# Refining a minibinder against ribosome-binding factor A

The target is ribosome-binding factor A from the Terrabacteria group.

Target sequence: MSSRRRQQVGDLIRDHVSEILASEMKDPRLGMVSITHVEMSPDLRYATLNTSVYGSEEEQQETIQALSGASGYIRRLLAPRMRIRHIPSIRFRLDHSMEHAEQITRTLNEIQPQDDETTSEKKDDESTRS

Starting binder: SRLRRIFARLARRFRPPRATERFILRHFERAERENGPDSEEAIKILLFFAHVAYQLEKYRREYRELEREQ

Structure prediction before any mutation:
């Protein structure tokens, strides 16, 4: 199976599972989660979903356990959203990309207005009472 | 708010899936209402969104490189 097809199927699963998590899952134990990448097996029978989870390490593990317990349900919700003969088995894996902390900080600095606006204008003080 | 503007710029720059953006934004807006617009909780959620956006863009870049190297 070509690399392009595996990636296309993986991207579809990411998008559909993201929608399912946002709209269909009402378990209060599920915190804020995002599927960042899906690794497909060569035969497209297995999908490993790299999952970023907001919270402490303990909360992250609890969320992964809850997602793993719901994997069969999520797979059933996925089936009508995909046009493939065999819907893959779903596995969730915690994404621990802590080595990106410096890059994330740099990214935020690149898109933030510099403090120029804050240091030169008093209007910001008045607008903080939203 | 200031943090809300940063959120919007992250979304524009990295173009995450709409479901991802809406889901995190909902939590961010709740944190702003319950804890304040510059609260530590709102900041933590914004950093989480930046992390997610970075990861999604990293994968997109890898895919574009694979296309070019074919």
């Amino acid at each position: 199976m070509s690399s392009r097809r595996r990636q296309q199927v993986g991207d579809l699963i990411r998008d559909h599972v993201s929608e399912i998590l946002a709209s269909e899952m009402k378990d209060p134990r599920l915190g804020m989660v995002s599927i960042t990448h899906v690794e497909m097996s060569p035969d497209l029978r297995y999908a490993t979903l790299n999952t970023s989870v907001y919270g402490s390490e303990e909360e992250q593990q609890e969320t992964i356990q809850a997602l793993s317990g719901a994997s069969g349900y999520i797979r059933r919700l996925l089936a009508p959203r995909m046009r493939i003969r065999h819907i893959p088995s779903i596995r969730f894996r915690l994404d621990h990309s802590m080595e990106h902390a410096e890059q994330i900080t740099r990214t935020l600095n690149e898109i933030q207005p510099q403090d120029d606006e804050t240091t030169s204008e008093k209007k910001d003080d008045e607008s903080t009472r939203s | 708010s200031r943090l809300r503007r940063i959120f919007a710029r992250l979304a524009r720059r990295f173009r995450p899936p709409r479901a991802t953006e809406r889901f995190i934004l909902r939590h961010f807006e709740r944190a702003e209402r319950e804890n304040g617009p510059d609260s530590e909780e709102a900041i933590k959620i914004l950093l989480f969104f930046a992390h997610v956006a970075y990861q999604l863009e990293k994968y997109r870049r890898e895919y574009r490189e694979l296309e070019r190297e074919q």

Every structure and outcome here reflects a computer model's view of the interface, not a laboratory measurement.

## Step 1: F23A + L66F

Problem: What does F23A in binder helix 2 do together with L66F in helix 3?

Solution: Predicted binding stays about the same, so the starting binder remains the working design. Phe23 rests against target Ala22, Met32 and Val33, whereas alanine makes no lasting contact. Leu66 grazes target Gln7, while phenylalanine meets target Ser3. Binder Gln55 also loses its hydrogen bond to target Asp95. The mutations may be individually harmless or may offset each other.

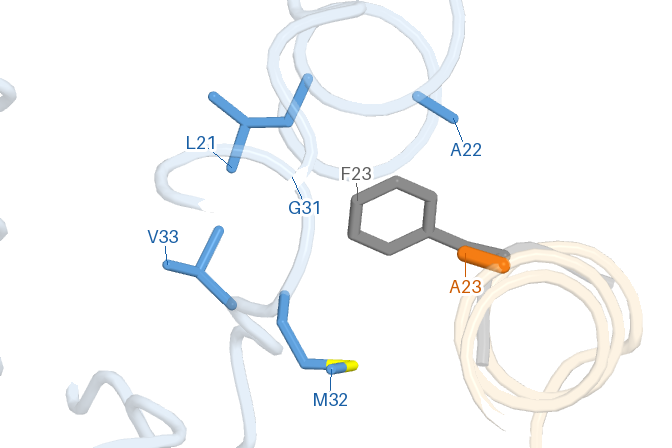
F23A near target Ala22, Met32 and Val33, with the old side chain gray, the new one orange and target residues blue. Throughout, dashed lines are the polar contacts of just the one model drawn; the text counts only contacts that most of the models share.

## Step 2: F48K

Problem: How does F48K fare in binder helix 3?

Solution: The modelled interface deteriorates sharply, and Phe48 stays. Its ring lies against target Met32, Ser52, Val53 and Tyr54. With lysine, the binder cannot be placed reliably, probably because a flexible, charged chain is a poor substitute for a broad hydrophobic face.

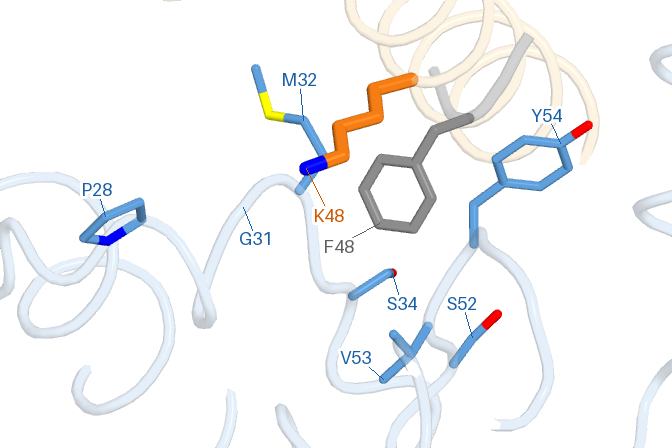
F48K beside target Met32, Ser52, Val53 and Tyr54.

## Step 3: E67Y

Problem: What follows from E67Y, near the end of binder helix 3?

Solution: Performance in silico is level, and the mutation is not kept. Glu67 only brushes target Arg4, and tyrosine is similarly peripheral at target Ser3 and Gln7. Elsewhere, binder Tyr59 gains a hydrogen bond to target Asn50, while binder Gln55 loses its bond to target Asp95.

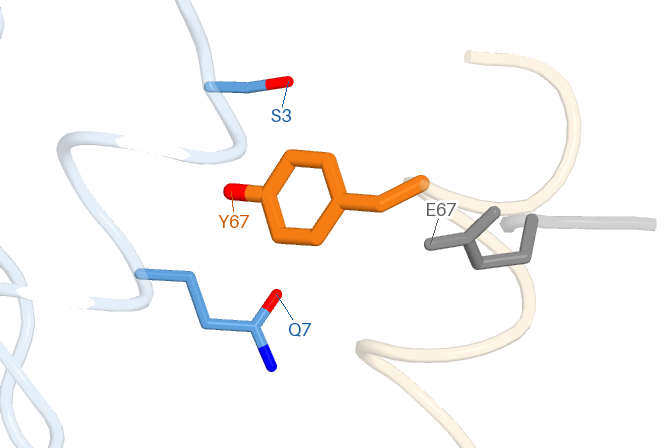
E67Y near target Ser3 and Gln7, with the old binder overlaid on the new pose.

## Step 4: H27V

Problem: How does the design respond to H27V in helix 2?

Solution: The mutation is predicted to diminish binding greatly and is discarded. Binder His27 leans on target Met32, but the valine variant has no dependable binding arrangement. A short, branched side chain may fail to cover the methionine as a ring does.

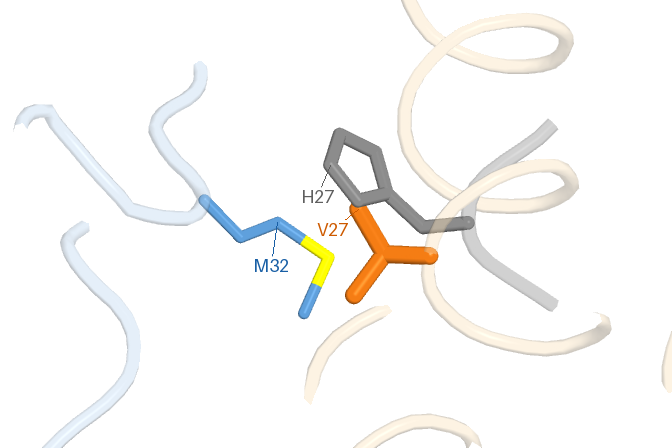
H27V next to target Met32.

## Step 5: I24T

Problem: What is the effect of I24T in binder helix 2?

Solution: The variant underperforms in silico, so Ile24 remains. Both side chains contact target Met32, but the smaller, more polar threonine probably suits that greasy neighbour less well. Binder Phe23 picks up target Gly31, while binder Gln55 loses its hydrogen bond to target Asp95.

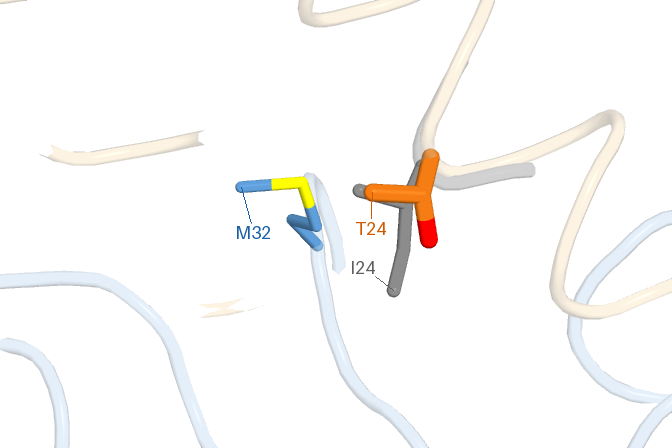
I24T alongside target Met32.

## Step 6: I45F

Problem: What happens with I45F in binder helix 3?

Solution: The modelled interface deteriorates, and the mutation is dropped. Ile45 fits against target Met32 and Tyr54, whereas phenylalanine leaves the binder's placement uncertain. Both are hydrophobic, which suggests that size and shape matter here.

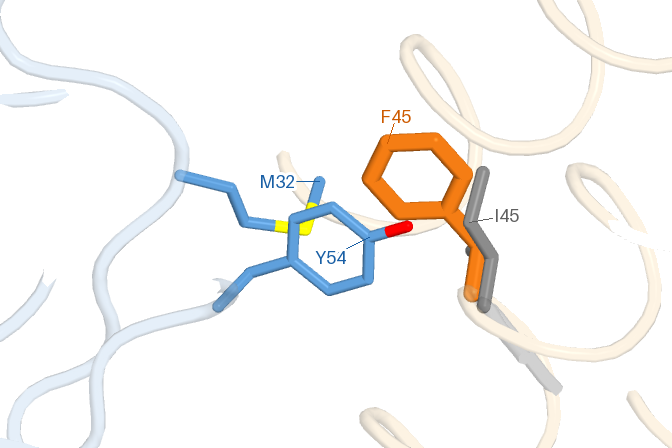
I45F with target Met32 and Tyr54.

## Step 7: Y63H

Problem: How does Y63H, in binder helix 3, compare with the working design?

Solution: The two are about even in silico, and the mutation is set aside. Histidine sits against target Gln7 as tyrosine does, so one polar ring apparently substitutes for another. The hydrogen bond from binder Gln55 to target Asp95 disappears without evident cost.

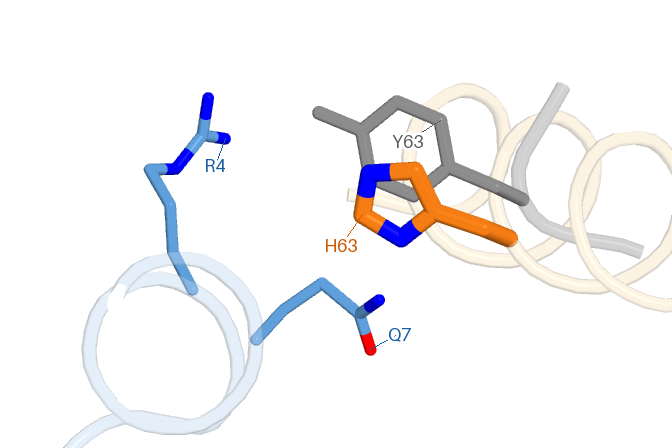
Y63H near target Arg4 and Gln7.

## Step 8: R9I + V52H

Problem: What comes of pairing R9I in binder helix 1 with V52H in helix 3?

Solution: The pair is predicted to diminish binding, and neither is kept. Arg9 skims target Ile111, Gln112 and Pro113, while Val52 nestles against target Ser34. The variant yields no trustworthy pose. Histidine might crowd the valine's site, but either mutation could be responsible.

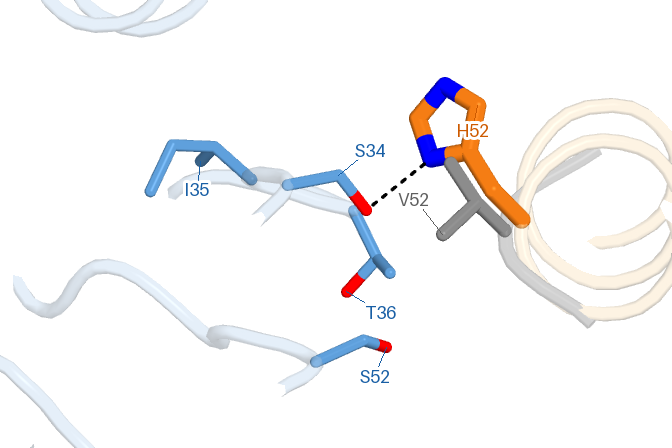
V52H among target Ser34, Ile35, Thr36 and Ser52.

## Step 9: R26K

Problem: What does R26K do in binder helix 2?

Solution: Predicted binding hardly moves, and Arg26 stays. Arginine donates a hydrogen bond to the backbone of target Ala22. Lysine retains the charge but holds no stable contact, suggesting that this bond is dispensable.

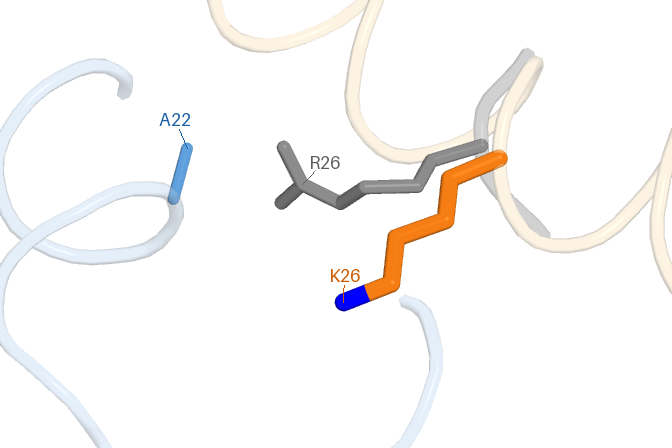
R26K beside target Ala22.

## Step 10: Y63D

Problem: How does Y63D fare in binder helix 3?

Solution: The modelled interface improves greatly, and Y63D enters the working design. Like tyrosine, aspartate lies against target Gln7, but it adds a backbone hydrogen bond with that residue. Binder Tyr59 also gains a hydrogen bond to target Asn50, although that bond brings no net benefit in step 3. The shorter side chain may let the helix settle better, outweighing the like charge of nearby target Asp11.

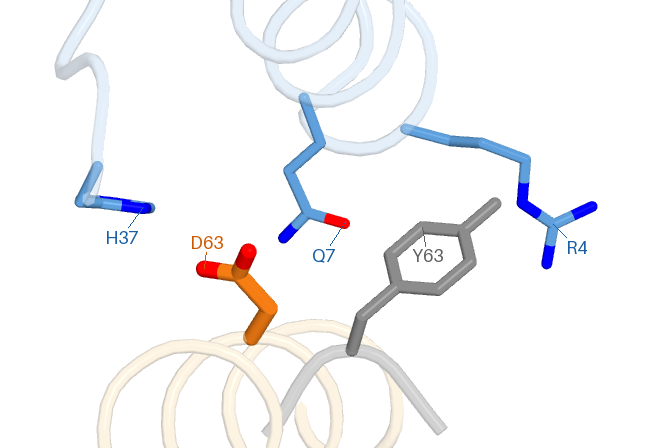
Y63D with target Arg4, Gln7 and His37.

## Step 11: P17I

Problem: What follows from P17I, in the loop between binder helices 1 and 2?

Solution: It underperforms badly in silico, so Pro17 is retained. Proline contacts target Arg14, and isoleucine extends this to target Asp15 and Ser18. Binder Ile6 also reaches target Gln112. These added contacts do not explain the decline; proline's rigidity may help shape the loop.

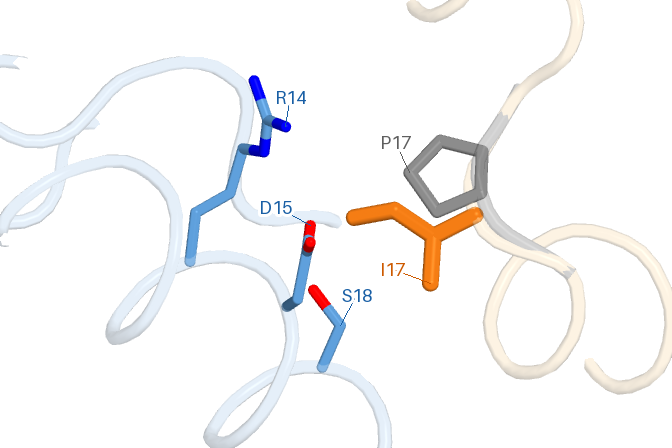
P17I near target Arg14, Asp15 and Ser18.

## Step 12: H27Y + E65G

Problem: What happens when H27Y in binder helix 2 accompanies E65G in helix 3?

Solution: Together they are predicted to diminish binding and are not adopted. Tyr27 preserves histidine's contact with target Met32, adding contact with target Gly31 and a hydrogen bond to its backbone. Neither Glu65 nor Gly65 engages the target consistently. Glycine might destabilize the helix, though this step cannot separate the mutations.

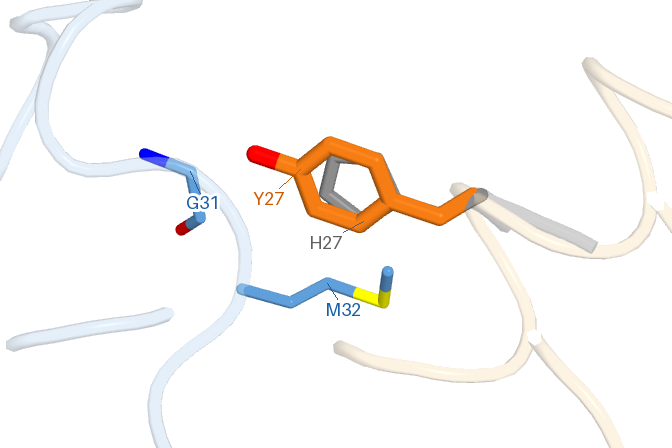
H27Y beside target Gly31 and Met32.

## Step 13: A19S

Problem: How does the design respond to A19S, early in helix 2?

Solution: Its modelled interface deteriorates, and Ala19 stays. Alanine tucks against target Ser18 and Glu19, whereas serine merely grazes these and target Ala22. Binder Leu10, Phe14 and Ala50 lose target Ile111, Thr107 and Leu108, respectively, while binder Ala50 and Tyr54 gain target Ile104. The added hydroxyl may disturb a close fit and shift the whole binder.

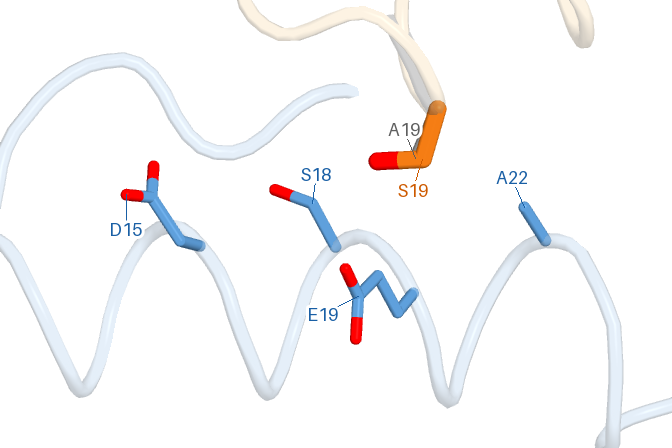
A19S among target Asp15, Ser18, Glu19 and Ala22.

## Step 14: P17I + H27Y

Problem: What does the binder loop mutation P17I do alongside H27Y in helix 2?

Solution: The combination underperforms in silico and is discarded. Ile17 again reaches beyond target Arg14 to Asp15 and Ser18, and Tyr27 covers target Gly31 as well as Met32. Binder Arg13 loses target Ile111, and binder Ala19 loses target Ser18. Given step 11, removing proline is the likelier cause.

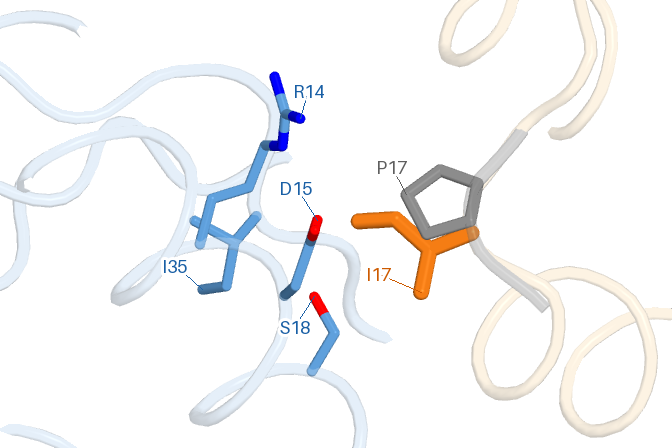
P17I with target Arg14, Asp15, Ser18 and Ile35.

## Step 15: Q55K

Problem: What is the effect of Q55K in binder helix 3?

Solution: It is predicted to boost binding and joins Y63D in the working design. Gln55 touches target Thr36 and hydrogen-bonds to target Asp95. Lysine keeps the threonine contact, lies against the aspartate and forms a salt bridge with it. Pairing opposite charges while preserving packing probably accounts for the gain.

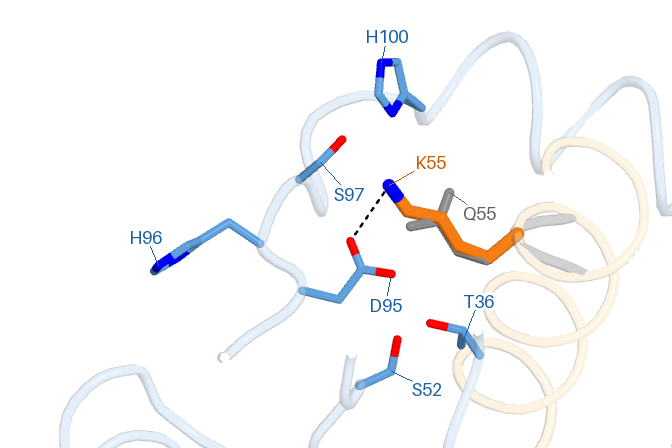
Q55K near target Thr36, Asp95 and His100.

## Step 16: H27Y + L56Q

Problem: How does H27Y in binder helix 2 fare with L56Q in helix 3?

Solution: The modelled interface deteriorates, so neither is carried forward. Tyr27 stays on target Met32 and adds its packing and backbone hydrogen bond at target Gly31. Gln56 keeps leucine's contact with target Thr36 and hydrogen-bonds to the backbone of target Ile35, but binder Tyr59 loses its bond to target Asn50. Glutamine's new bond may not repay the cost of taking a polar group out of water.

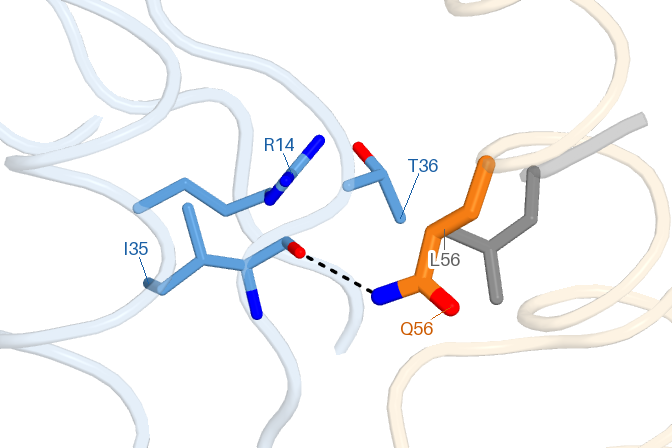
L56Q beside target Arg14, Ile35 and Thr36.

## Step 17: H27Y

Problem: What does H27Y in binder helix 2 do alone?

Solution: Predicted binding is essentially unchanged, and the working design stands. Either ring contacts target Met32, and tyrosine's extra packing and backbone hydrogen bond at target Gly31 bring no clear advantage. This points to L56Q as the liability in step 16. It also casts suspicion on E65G in step 12, although that design lacks Q55K.

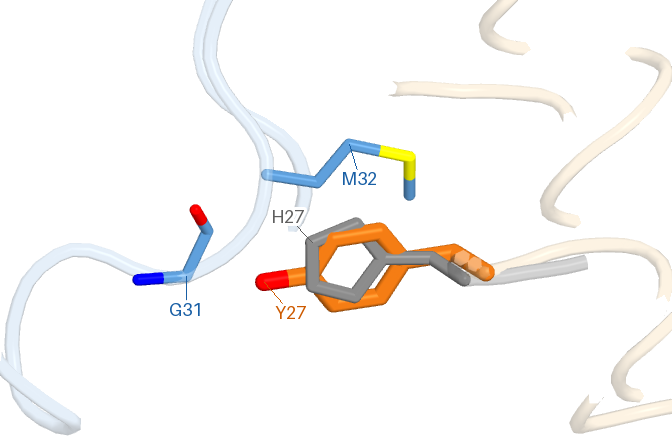
H27Y with target Gly31 and Met32.

## Step 18: L10V

Problem: What follows from L10V in binder helix 1?

Solution: Valine is predicted to diminish binding, so Leu10 remains. Leucine spans target Leu108 and Ile111, while valine reaches only the former. Binder Arg9, Phe14 and Tyr54 also lose target Pro113, Thr107 and Gln103, respectively. The shorter side chain seems to loosen packing along this target helix, and a new hydrogen bond from binder Gln70 to target Ser3 does not compensate.

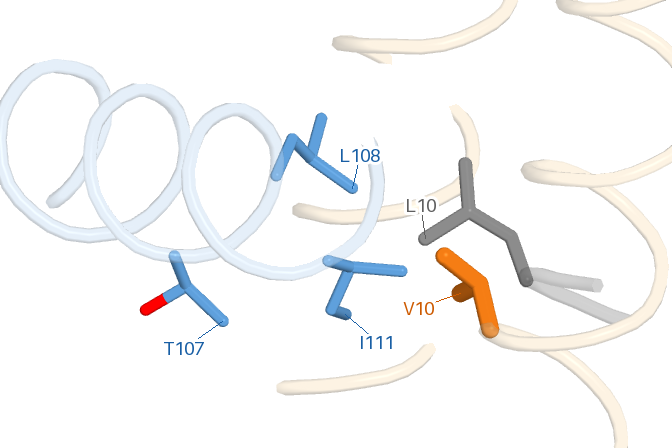
L10V near target Thr107, Leu108 and Ile111.

## Step 19: F23V + H27Y

Problem: What comes of F23V + H27Y, a turn apart in binder helix 2?

Solution: The pair outperforms the working design in silico, and both are kept. Phe23 contacts target Ala22, Met32 and Val33, whereas valine retains only the alanine. Tyr27 keeps target Met32 and adds packing and a backbone hydrogen bond at target Gly31. Binder Arg22 gains a salt bridge with target Glu19, while binder Arg26 loses its bond to the backbone of target Ala22.

Since H27Y alone is neutral, F23V makes the difference in this setting, perhaps by giving the helix room to settle. Whether it helps without Tyr27 is untested.

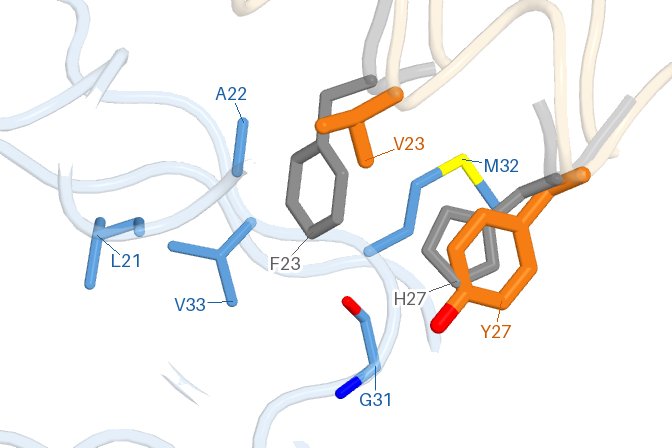
F23V + H27Y among target Ala22, Gly31, Met32 and Val33.

## The final design

The best design overall carries F23V + H27Y + Q55K + Y63D. It far outperforms the starting binder in silico, and its interface is predicted with confidence.

Final sequence: SRLRRIFARLARRFRPPRATERVILRYFERAERENGPDSEEAIKILLFFAHVAYKLEKYRREDRELEREQ

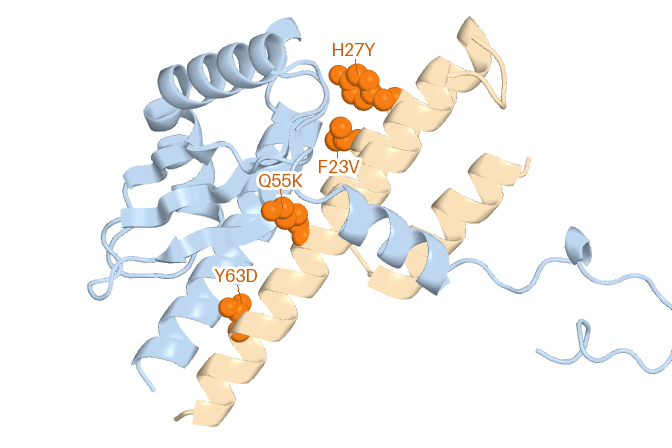
The whole final complex, with the target pale blue, the binder pale orange and side chains that differ from the start as orange spheres.

## What this target wants from a binder

The predictions favor a hydrophobic centre around target Met32 and Tyr54, supplied by the binder's aromatic Phe48, aliphatic Ile24 and Ile45, and a ring at position 27. Tyrosine there does best with the compact Val23.

Around that centre, they favor binder Leu10 reaching target Ile111, proline at loop position 17, a small Ala19 against target Ser18 and Glu19, and a nonpolar Leu56 on target Thr36. The preferred polar residues are binder Lys55, paired with target Asp95, and the short binder Asp63 beside target Gln7.

The modelled outcomes argue against lysine at binder position 48, a bulky ring at 45, shorter branched side chains at 10 or 27, added polarity at 19, 24 or 56, and isoleucine in place of the loop proline. E65G and R9I + V52H also warrant caution, though none of these mutations is tested alone. Extra contacts or hydrogen bonds do not by themselves ensure better predicted binding.